The starting design was a nanobody modelled against pyridoxamine 5-phosphate oxidase from Actinomycetes, possibly a single domain of that protein.

Target: MALTLQERQEFLAQPHIGALAVAVGSDRAPLNVPIWYQYSPGGELWVTTGAESRKVRALEGAGRFSLMVQTVEPRVRYVTAEGAVLRIEPATEAMLHEMAARYLPADKVEPYLKFAESLGPQVAVFMRPEQWLSADMGAA

Starting nanobody: EVQLVESGGGLVQAGESLRLSCAASGSLSDFLKMGWYRQPPGKQREGVAAIGATGYKEYAESVKGRFAISKANAKNTVYLQMNSLRPEDTAVYYCKVKRASTDYWGQGTQVTVSS

Folding the sequences together gives this model.
Amino acid sequence: MALTLQERQEFLAQPHIGALAVAVGSDRAPLNVPIWYQYSPGGELWVTTGAESRKVRALEGAGRFSLMVQTVEPRVRYVTAEGAVLRIEPATEAMLHEMAARYLPADKVEPYLKFAESLGPQVAVFMRPEQWLSADMGAA
Amino acid sequence: EVQLVESGGGLVQAGESLRLSCAASGSLSDFLKMGWYRQPPGKQREGVAAIGATGYKEYAESVKGRFAISKANAKNTVYLQMNSLRPEDTAVYYCKVKRASTDYWGQGTQVTVSS
């Protein structure tokens, strides 16, 4: 069964591992990779990634992406959100900290951020969900 | 809606230079990618150069080392510096920008390079 809008937004707001999909050309399957993301219900979704990454090149070219999240416990369900890229901006230290704190235990956040400094400049990519796909397939 | 106004085309001799300009009606910070395409006589339109939101630049192999793309955010303008022009560079040159998933095109400016 499909989720309601509120249920989709609340599910996406939890720190699931996202599967980002973005078109890369007519002769290739979409780029499809795991990614951390941030989202609040009714708001914009954003991801952080390297400024020189394949992801950013694809996002600049396609101008839109989809992000799917899923669980298998306690229920089998997924939500996909798709929308246009609104903007790409330099990622601030606060944004990188917020993202790491969303996914990592507190004692691992600072070691991760120190490691991430060696990865080069980061950008934040923003999207407002326009299209949704969802299903709840029941208790596991 | 985005309007693009190209300028700087004309007739030049082989080996000379031209600078094309594309003034946008919106802020360049709203564009994910900006670039130049050209359509040679009797041929399909082809990409020439592009600059992304991050400043990353791409060039067609045939123009690498001779052409340079740049932007001036304060002037909402994208430039194409074309050096060492050749007769095969003769084409109508088009500015293109992408905002969100939508492409916007200029009207084109003629560049003619005589031998």
């Amino acid at each position: 069964m499909a989720l309601t809008l509120q249920e989709r937004q609340e599910f996406l707001a939890q720190p699931h591992i996202g599967a980002l999909a973005v078109a890369v050309g007519s002769d290739r399957a979409p780029l499809n990779v795991p990614i951390w993301y941030q989202y609040s219900p009714g708001g914009e979704l954003w991801v952080t990634t390297g400024a020189e990454s394949r992801k950013v090149r694809a996002l600049e070219g396609a101008g839109r992406f989809s992000l799917m999240v899923q669980t298998v416990e306690p229920r089998v369900r997924y939500v996909t959100a798709e929308g246009a890229v609104l903007r790409i901006e330099p990622a601030t230290e606060a944004m990188l900290h917020e993202m790491a704190a969303r996914y990592l235990p507190a004692d691992k956040v600072e070691p991760y951020l120190k490691f991430a400094e060696s990865l080069g400049p980061q950008v934040a990519v923003f999207m407002r969900p326009e299209q949704w796909l969802s299903a709840d397939m029941g208790a596991a | 809606e985005v309007q693009l106004v190209e300028s700087g085309g004309g007739l030049v001799q082989a080996g000379e230079s031209l600078r094309l300009s594309c003034a946008a009606s919106g802020s360049l910070s709203d564009f994910l990618k900006m670039g130049w395409y050209r359509q040679p006589p009797g041929k399909q339109r082809e990409g020439v150069a592009a600059i992304g939101a991050t400043g990353y630049k791409e060039y067609a192999e045939s123009v690498k080392g001779r052409f340079a793309i740049s932007k001036a955010n304060a002037k909402n303008t994208v430039y194409l510096q074309m050096n060492s022009l050749r007769p095969e560079d003769t084409a109508v040159y088009y500015c293109k920008v992408k905002r969100a998933s939508t492409d916007y095109w200029g009207q084109g400016t003629q560049v003619t390079v005589s031998s």

Residues are numbered sequentially along each chain, not by an antibody scheme. The nanobody sat against a target helix and its neighbouring strands. In CDR1, L32 lay against target E60, G63, V85 and I88. In CDR2, A53 and T54 hydrogen-bonded to target E60, while T54 and Y56 met target R57. In CDR3, K98 and S101 reached target G61, A62 and R64. All structures and changes in binding here were computed, and none was measured.

## Step 1: L32R, K98N

L32 had rested on target E60, G63, V85 and I88, and K98 had hydrogen-bonded to the target's G61 backbone. Together the mutations gave a large predicted loss. No reliable pose emerged. Arginine probably suited the partly hydrophobic patch poorly, and asparagine may have lacked lysine's reach.

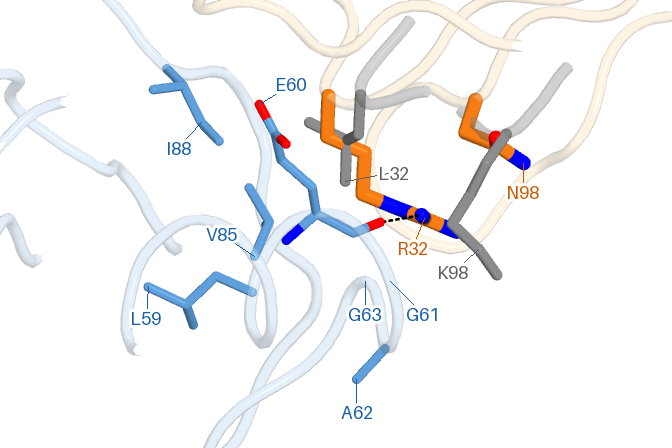
L32R and K98N near target E60, G61, V85 and I88, with old side chains gray, new ones orange and target residues blue. Each close-up shows one of several predicted models, with close polar atoms joined by dashes; only those that persist from model to model count as bonds in the text.

## Step 2: G52P, A53S

In CDR2, G52 had grazed target E60, while A53 made a backbone hydrogen bond to E60 and touched target I88. The modelled interface deteriorated sharply, leaving the placement uncertain. Proline may have distorted the loop, and serine offered I88 a more polar neighbour.

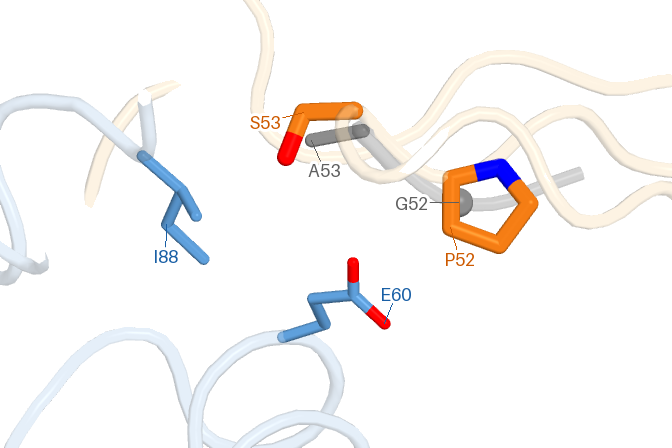
G52P and A53S beside target E60 and I88.

## Step 3: K98N, A100Y

These CDR3 mutations replaced the lysine lying along target G61 and A62 and an alanine that brushed target G63, A84 and V85. They were expected to hurt badly. With no dependable pose, crowding by tyrosine and loss of the lysine's hydrogen bond were both plausible causes.

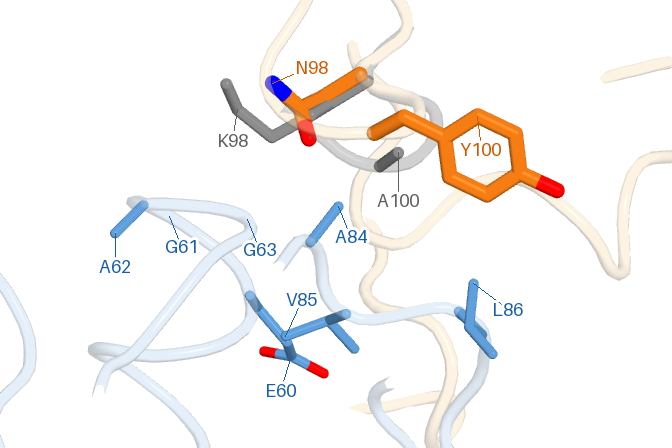
K98N and A100Y near target G61, A62, G63, A84 and V85.

## Step 4: L32N, Y56E

L32 had covered target V85 and I88, and Y56 had leaned on target R57. The variant was expected to be a much weaker binder and could not be placed with confidence. Glutamate might have paired with R57, but that possibility did not offset exchanging a leucine and an aromatic ring for polar groups.

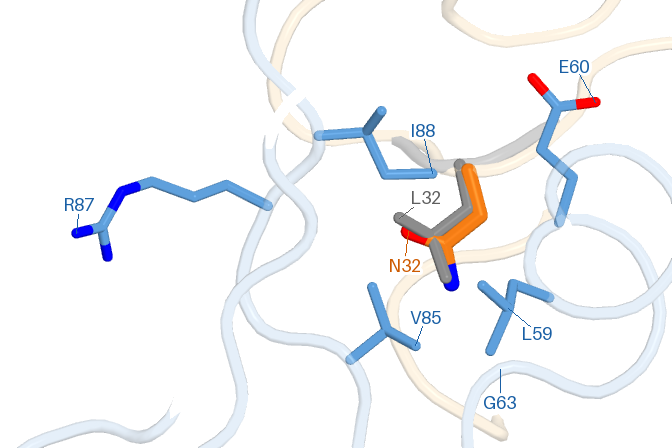
L32N among target E60, G63, V85 and I88.

## Step 5: A53V, K98R, S101A

A53 had touched target E60 and I88, K98 target G61 and A62, and S101 target R64. A predicted loss followed. V53 and A101 kept their predecessors' contacts. R98 still hydrogen-bonded to the G61 backbone but no longer lay snugly along G61 and A62, making arginine a suspect, though it was not tested alone.

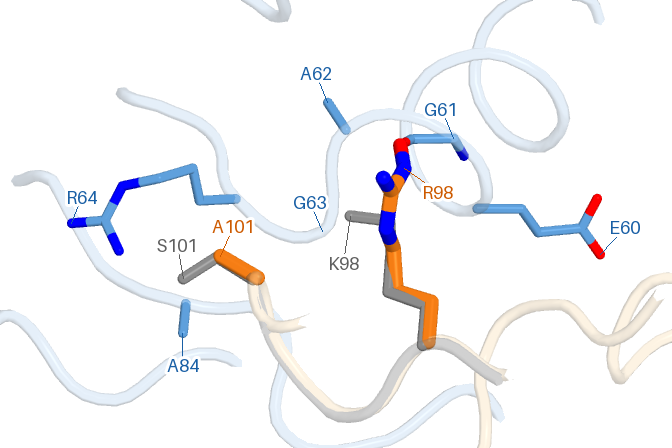
K98R and S101A near target G61, A62 and R64.

## Step 6: L32Y, S101N

Larger residues replaced L32, beside target V85 and I88, and S101, beside target R64. The modelled interface deteriorated greatly, and no trustworthy pose remained. Either side chain may have exceeded the space available.

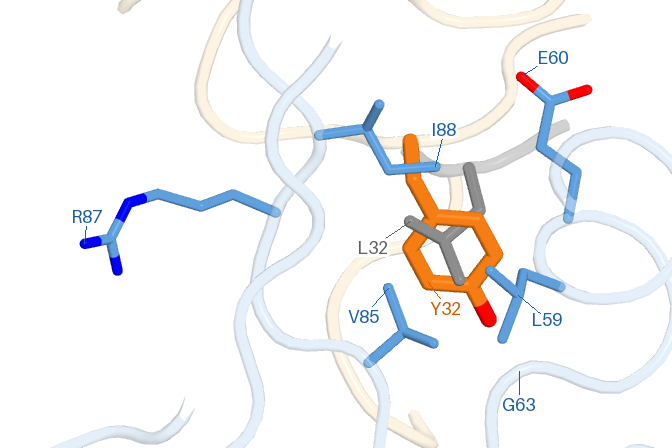
L32Y near target E60, V85 and I88.

## Step 7: A53V, A100G

A53 had sat against target I88 with its backbone bonded to target E60, and A100 had skimmed target G63, A84 and V85. This pair was expected to help and became the running best. V53 kept the hydrogen bond and nestled against both E60 and I88. Binder K33 now touched E60, and the S101 backbone hydrogen-bonded to that of target G63. Valine may have filled spare room while glycine let CDR3 settle closer.

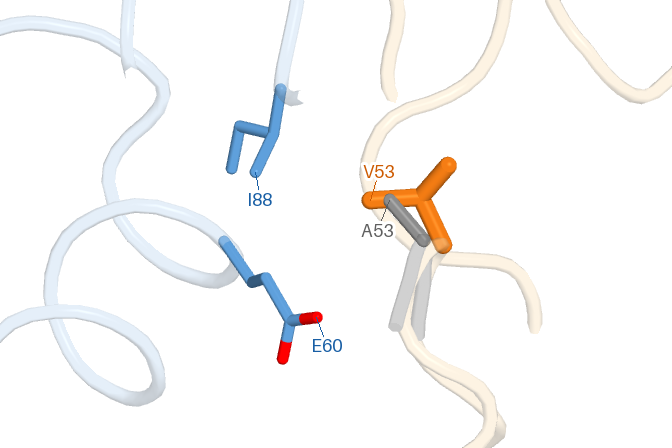
A53V beside target E60 and I88.

## Step 8: V53G, Y56E, G100T

V53 had contacted target E60 and I88, Y56 target R57, and G100, lightly, the target surface around G63 and A84. The predicted loss was large, with no credible pose. The mutations removed nonpolar surface from CDR2 and added a branched side chain to CDR3, and either could have been responsible.

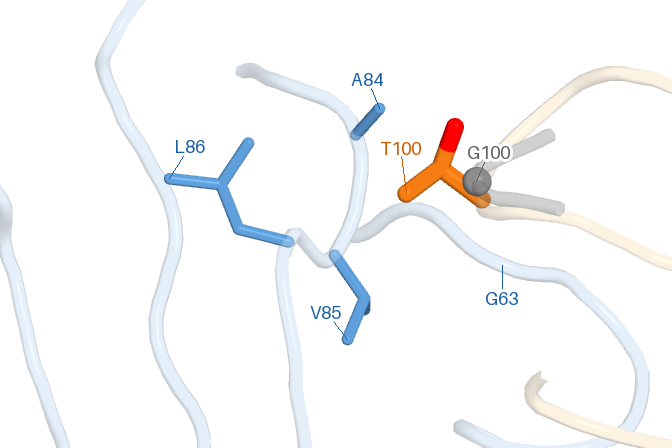
G100T near target G63, A84 and V85, with the variant laid onto the earlier design's pose.

## Step 9: G52H, G100Y

Rings replaced G52, at the edge of target E60, and G100, close to target G63, A84 and V85. A far weaker binder was expected, and its position was unresolved. The glycines' light contacts may have reflected tight spaces rather than cavities to fill.

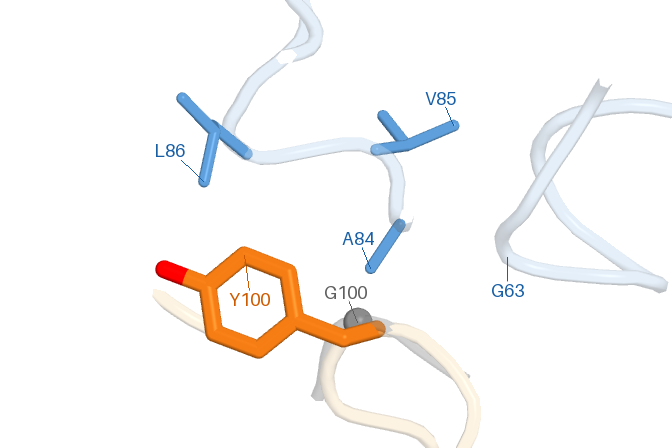
G100Y near target G63, A84 and V85, with the variant superposed on the earlier design's pose.

## Step 10: F31L, Y56H, R99K

Y56 had rested on target R57, whereas F31 in CDR1 and R99 in CDR3 had no consistent target contact. The modelled interface improved, making this the running best. H56 still offered R57 a flat ring, and L31 and K99 stayed out of steady contact. The contacts did not explain the gain.

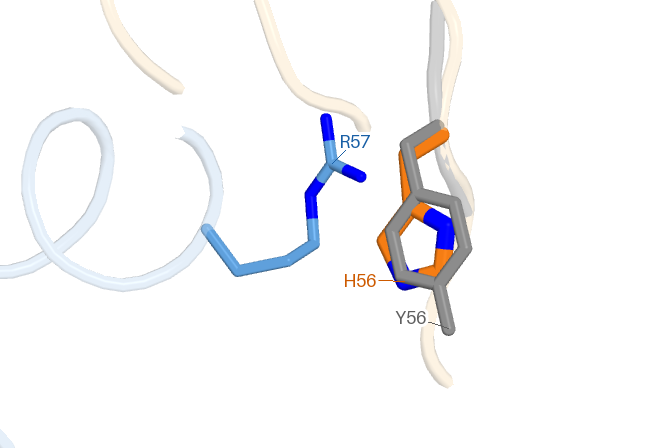
Y56H against target R57.

## Step 11: L32N, S101W

L32 had lain against target E60, V85 and I88, and S101 against target R64. These mutations were expected to hurt severely. No pose was convincing. Asparagine again removed hydrophobic contact, and tryptophan was probably too bulky beside R64.

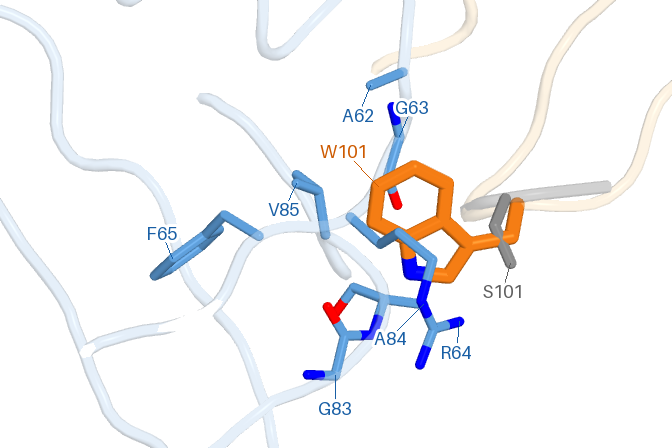
S101W near target G63, R64 and A84, with the variant overlaid on the earlier design's pose.

## Step 12: V53N, G100Y

V53 had met target I88 and the hydrogen-bonding partner E60, while G100 had grazed target G63, A84 and V85. The result was a large predicted loss. The nanobody shifted, neither new residue held a steady contact, and binder T54 lost its hydrogen bond to target R57. Tyrosine's bulk or asparagine's polarity may have displaced it.

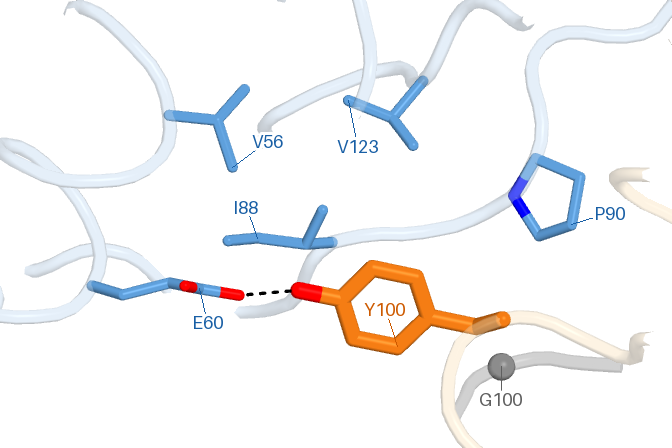
G100Y with target V56, E60, I88, P90 and V123, the old binder laid onto the new pose.

## Step 13: L32I, V53I, K98D

L32 and V53 had both touched target I88, and K98 had run along target G61 and A62. The modelled interface deteriorated heavily, with no reliable placement. The isoleucines preserved hydrophobicity but changed shape, while a short, negative aspartate was probably ill suited to the backbone carbonyls at the helix end.

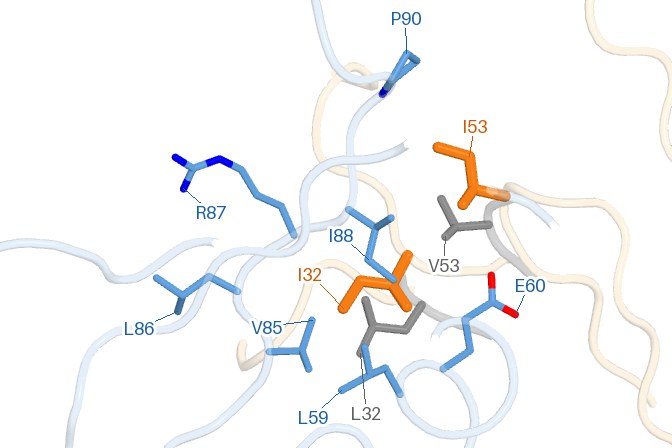
L32I and V53I near target E60, V85 and I88.

## Step 14: S29A, M34E, S101A

S101 had touched target R64, while S29 and M34 in CDR1 had no stable contact. The variant was expected to be a stronger binder and became the running best. A29 and E34 made no steady contacts either. A101 stayed against R64 and restored the backbone hydrogen bond to target G63, which had lapsed since step 7. V53 regained its packing against target E60, and binder D30 reached target R87, though near the like-charged target E89. The loops may have settled better, but no single mutation could be credited.

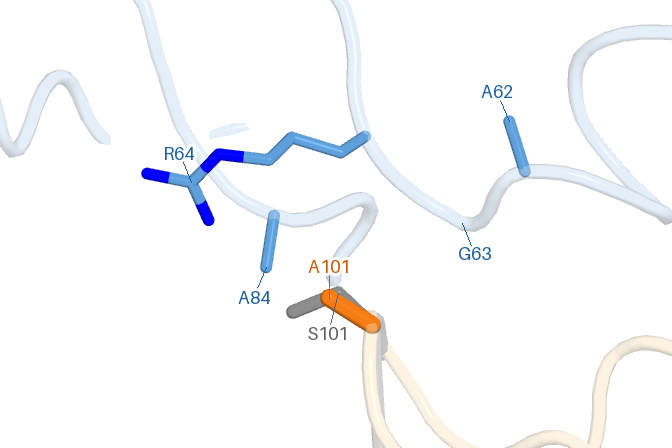
S101A beside target G63 and R64.

## Step 15: V53T, G100T

Threonines replaced V53, against target E60 and I88, and G100, skimming target A62, G63, A84 and V85. A steep predicted loss resulted. T53 added a hydrogen bond to E60 and binder T54 touched target A51, but T54 lost its bonds to E60 and A101 its bond to G63. The new hydroxyl may have competed for E60 while T100 nudged CDR3 away.

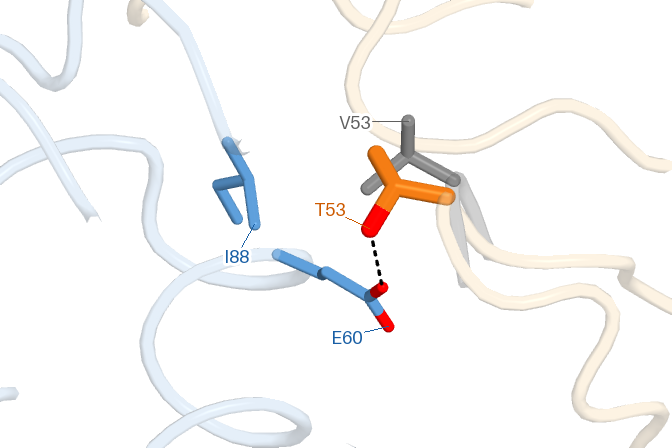
V53T beside target E60 and I88.

## Step 16: L32G, V53G, T54I

L32 and V53 had covered target I88, and T54 had hydrogen-bonded to target R57 and E60. The combination was expected to hurt greatly and yielded no dependable pose. Losing both hydrophobic side chains and the threonine hydroxyl probably left too little to hold the site.

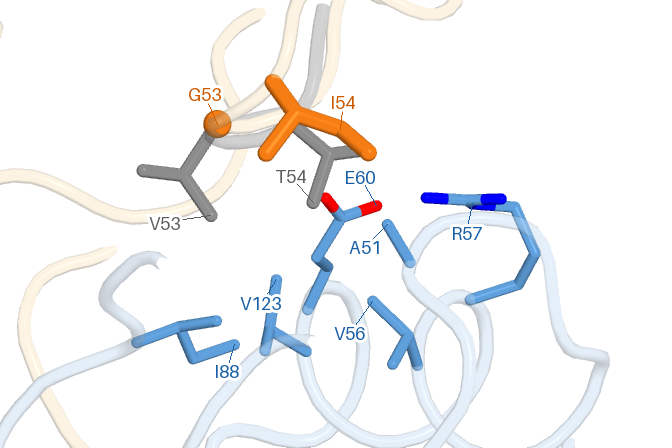
T54I and V53G near target R57, E60 and I88, with the variant laid onto the earlier design's pose.

## Step 17: L32F, G100S

L32 had fitted against target E60, V85 and I88, with G100 lightly touching V85 and its neighbours. This was expected to be a much weaker binder, and its pose was uncertain. Phenylalanine kept the hydrophobicity, so its shape, or the added side chain at binder position 100, was the likelier problem.

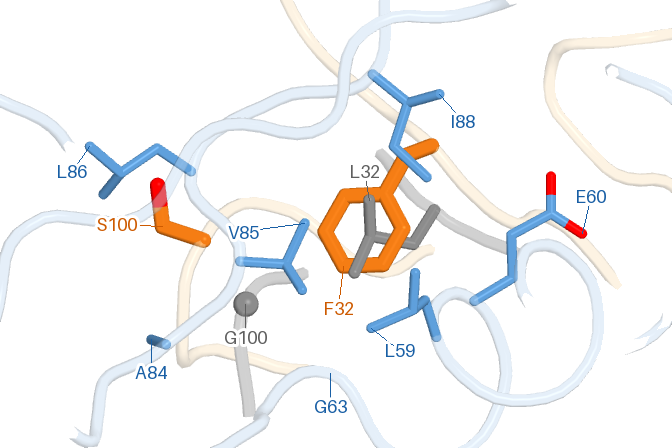
L32F and G100S near target E60, G63, A84, V85 and I88.

## Step 18: L32I, K33R, A101I

L32 had touched target E60, V85 and I88, K33 target E60, and A101 target R64 and the G63 backbone. The modelled interface deteriorated markedly. R33 stayed on E60, but I32 lost I88 and I101 lost the G63 hydrogen bond. Binder T54 also lost its bond to target R57 and its backbone bond to E60. The branched isoleucines may have disturbed the seating of the loops.

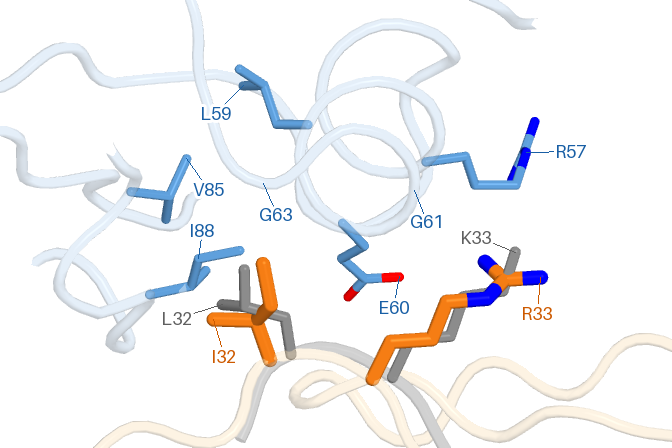
L32I and K33R near target E60, V85 and I88.

## The final design

The overall best came from step 14 and carried S29A, F31L, M34E, A53V, Y56H, R99K, A100G and S101A. It was expected to be a much stronger binder than the start, and its interface was modelled with confidence.

Final nanobody: EVQLVESGGGLVQAGESLRLSCAASGSLADLLKEGWYRQPPGKQREGVAAIGVTGHKEYAESVKGRFAISKANAKNTVYLQMNSLRPEDTAVYYCKVKKGATDYWGQGTQVTVSS

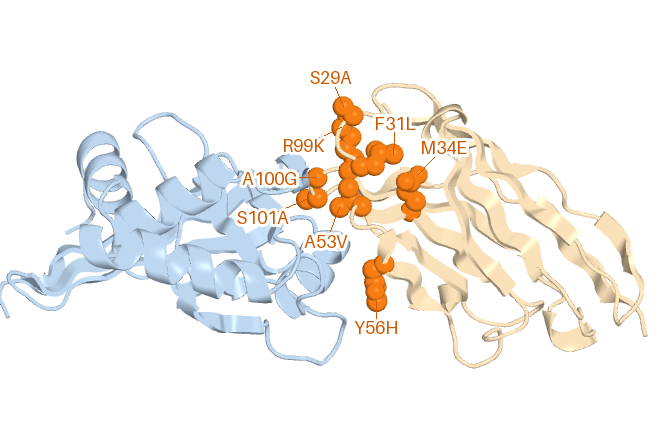
The whole final complex, with the target pale blue, the binder pale orange and side chains that differ from the start as orange spheres.

## What this target wants

The predictions favored a close fit around target E60 and the hydrophobic V85 and I88. On the binder, that meant leucine at 32, valine at 53, K33 against E60, and T54 hydrogen-bonding to target R57 and E60. A ring at binder position 56 suited R57. In CDR3, they favored K98 bonding to the backbone of target G61 and A62, glycine at 100, and a small residue at 101 whose backbone could reach target G63.

They disfavored replacing binder L32 or K98, putting glycine or polar residues at 53, and adding bulk at 52, 100 or 101. Because mutations always came in groups, these preferences were inferred from recurring patterns rather than isolated effects.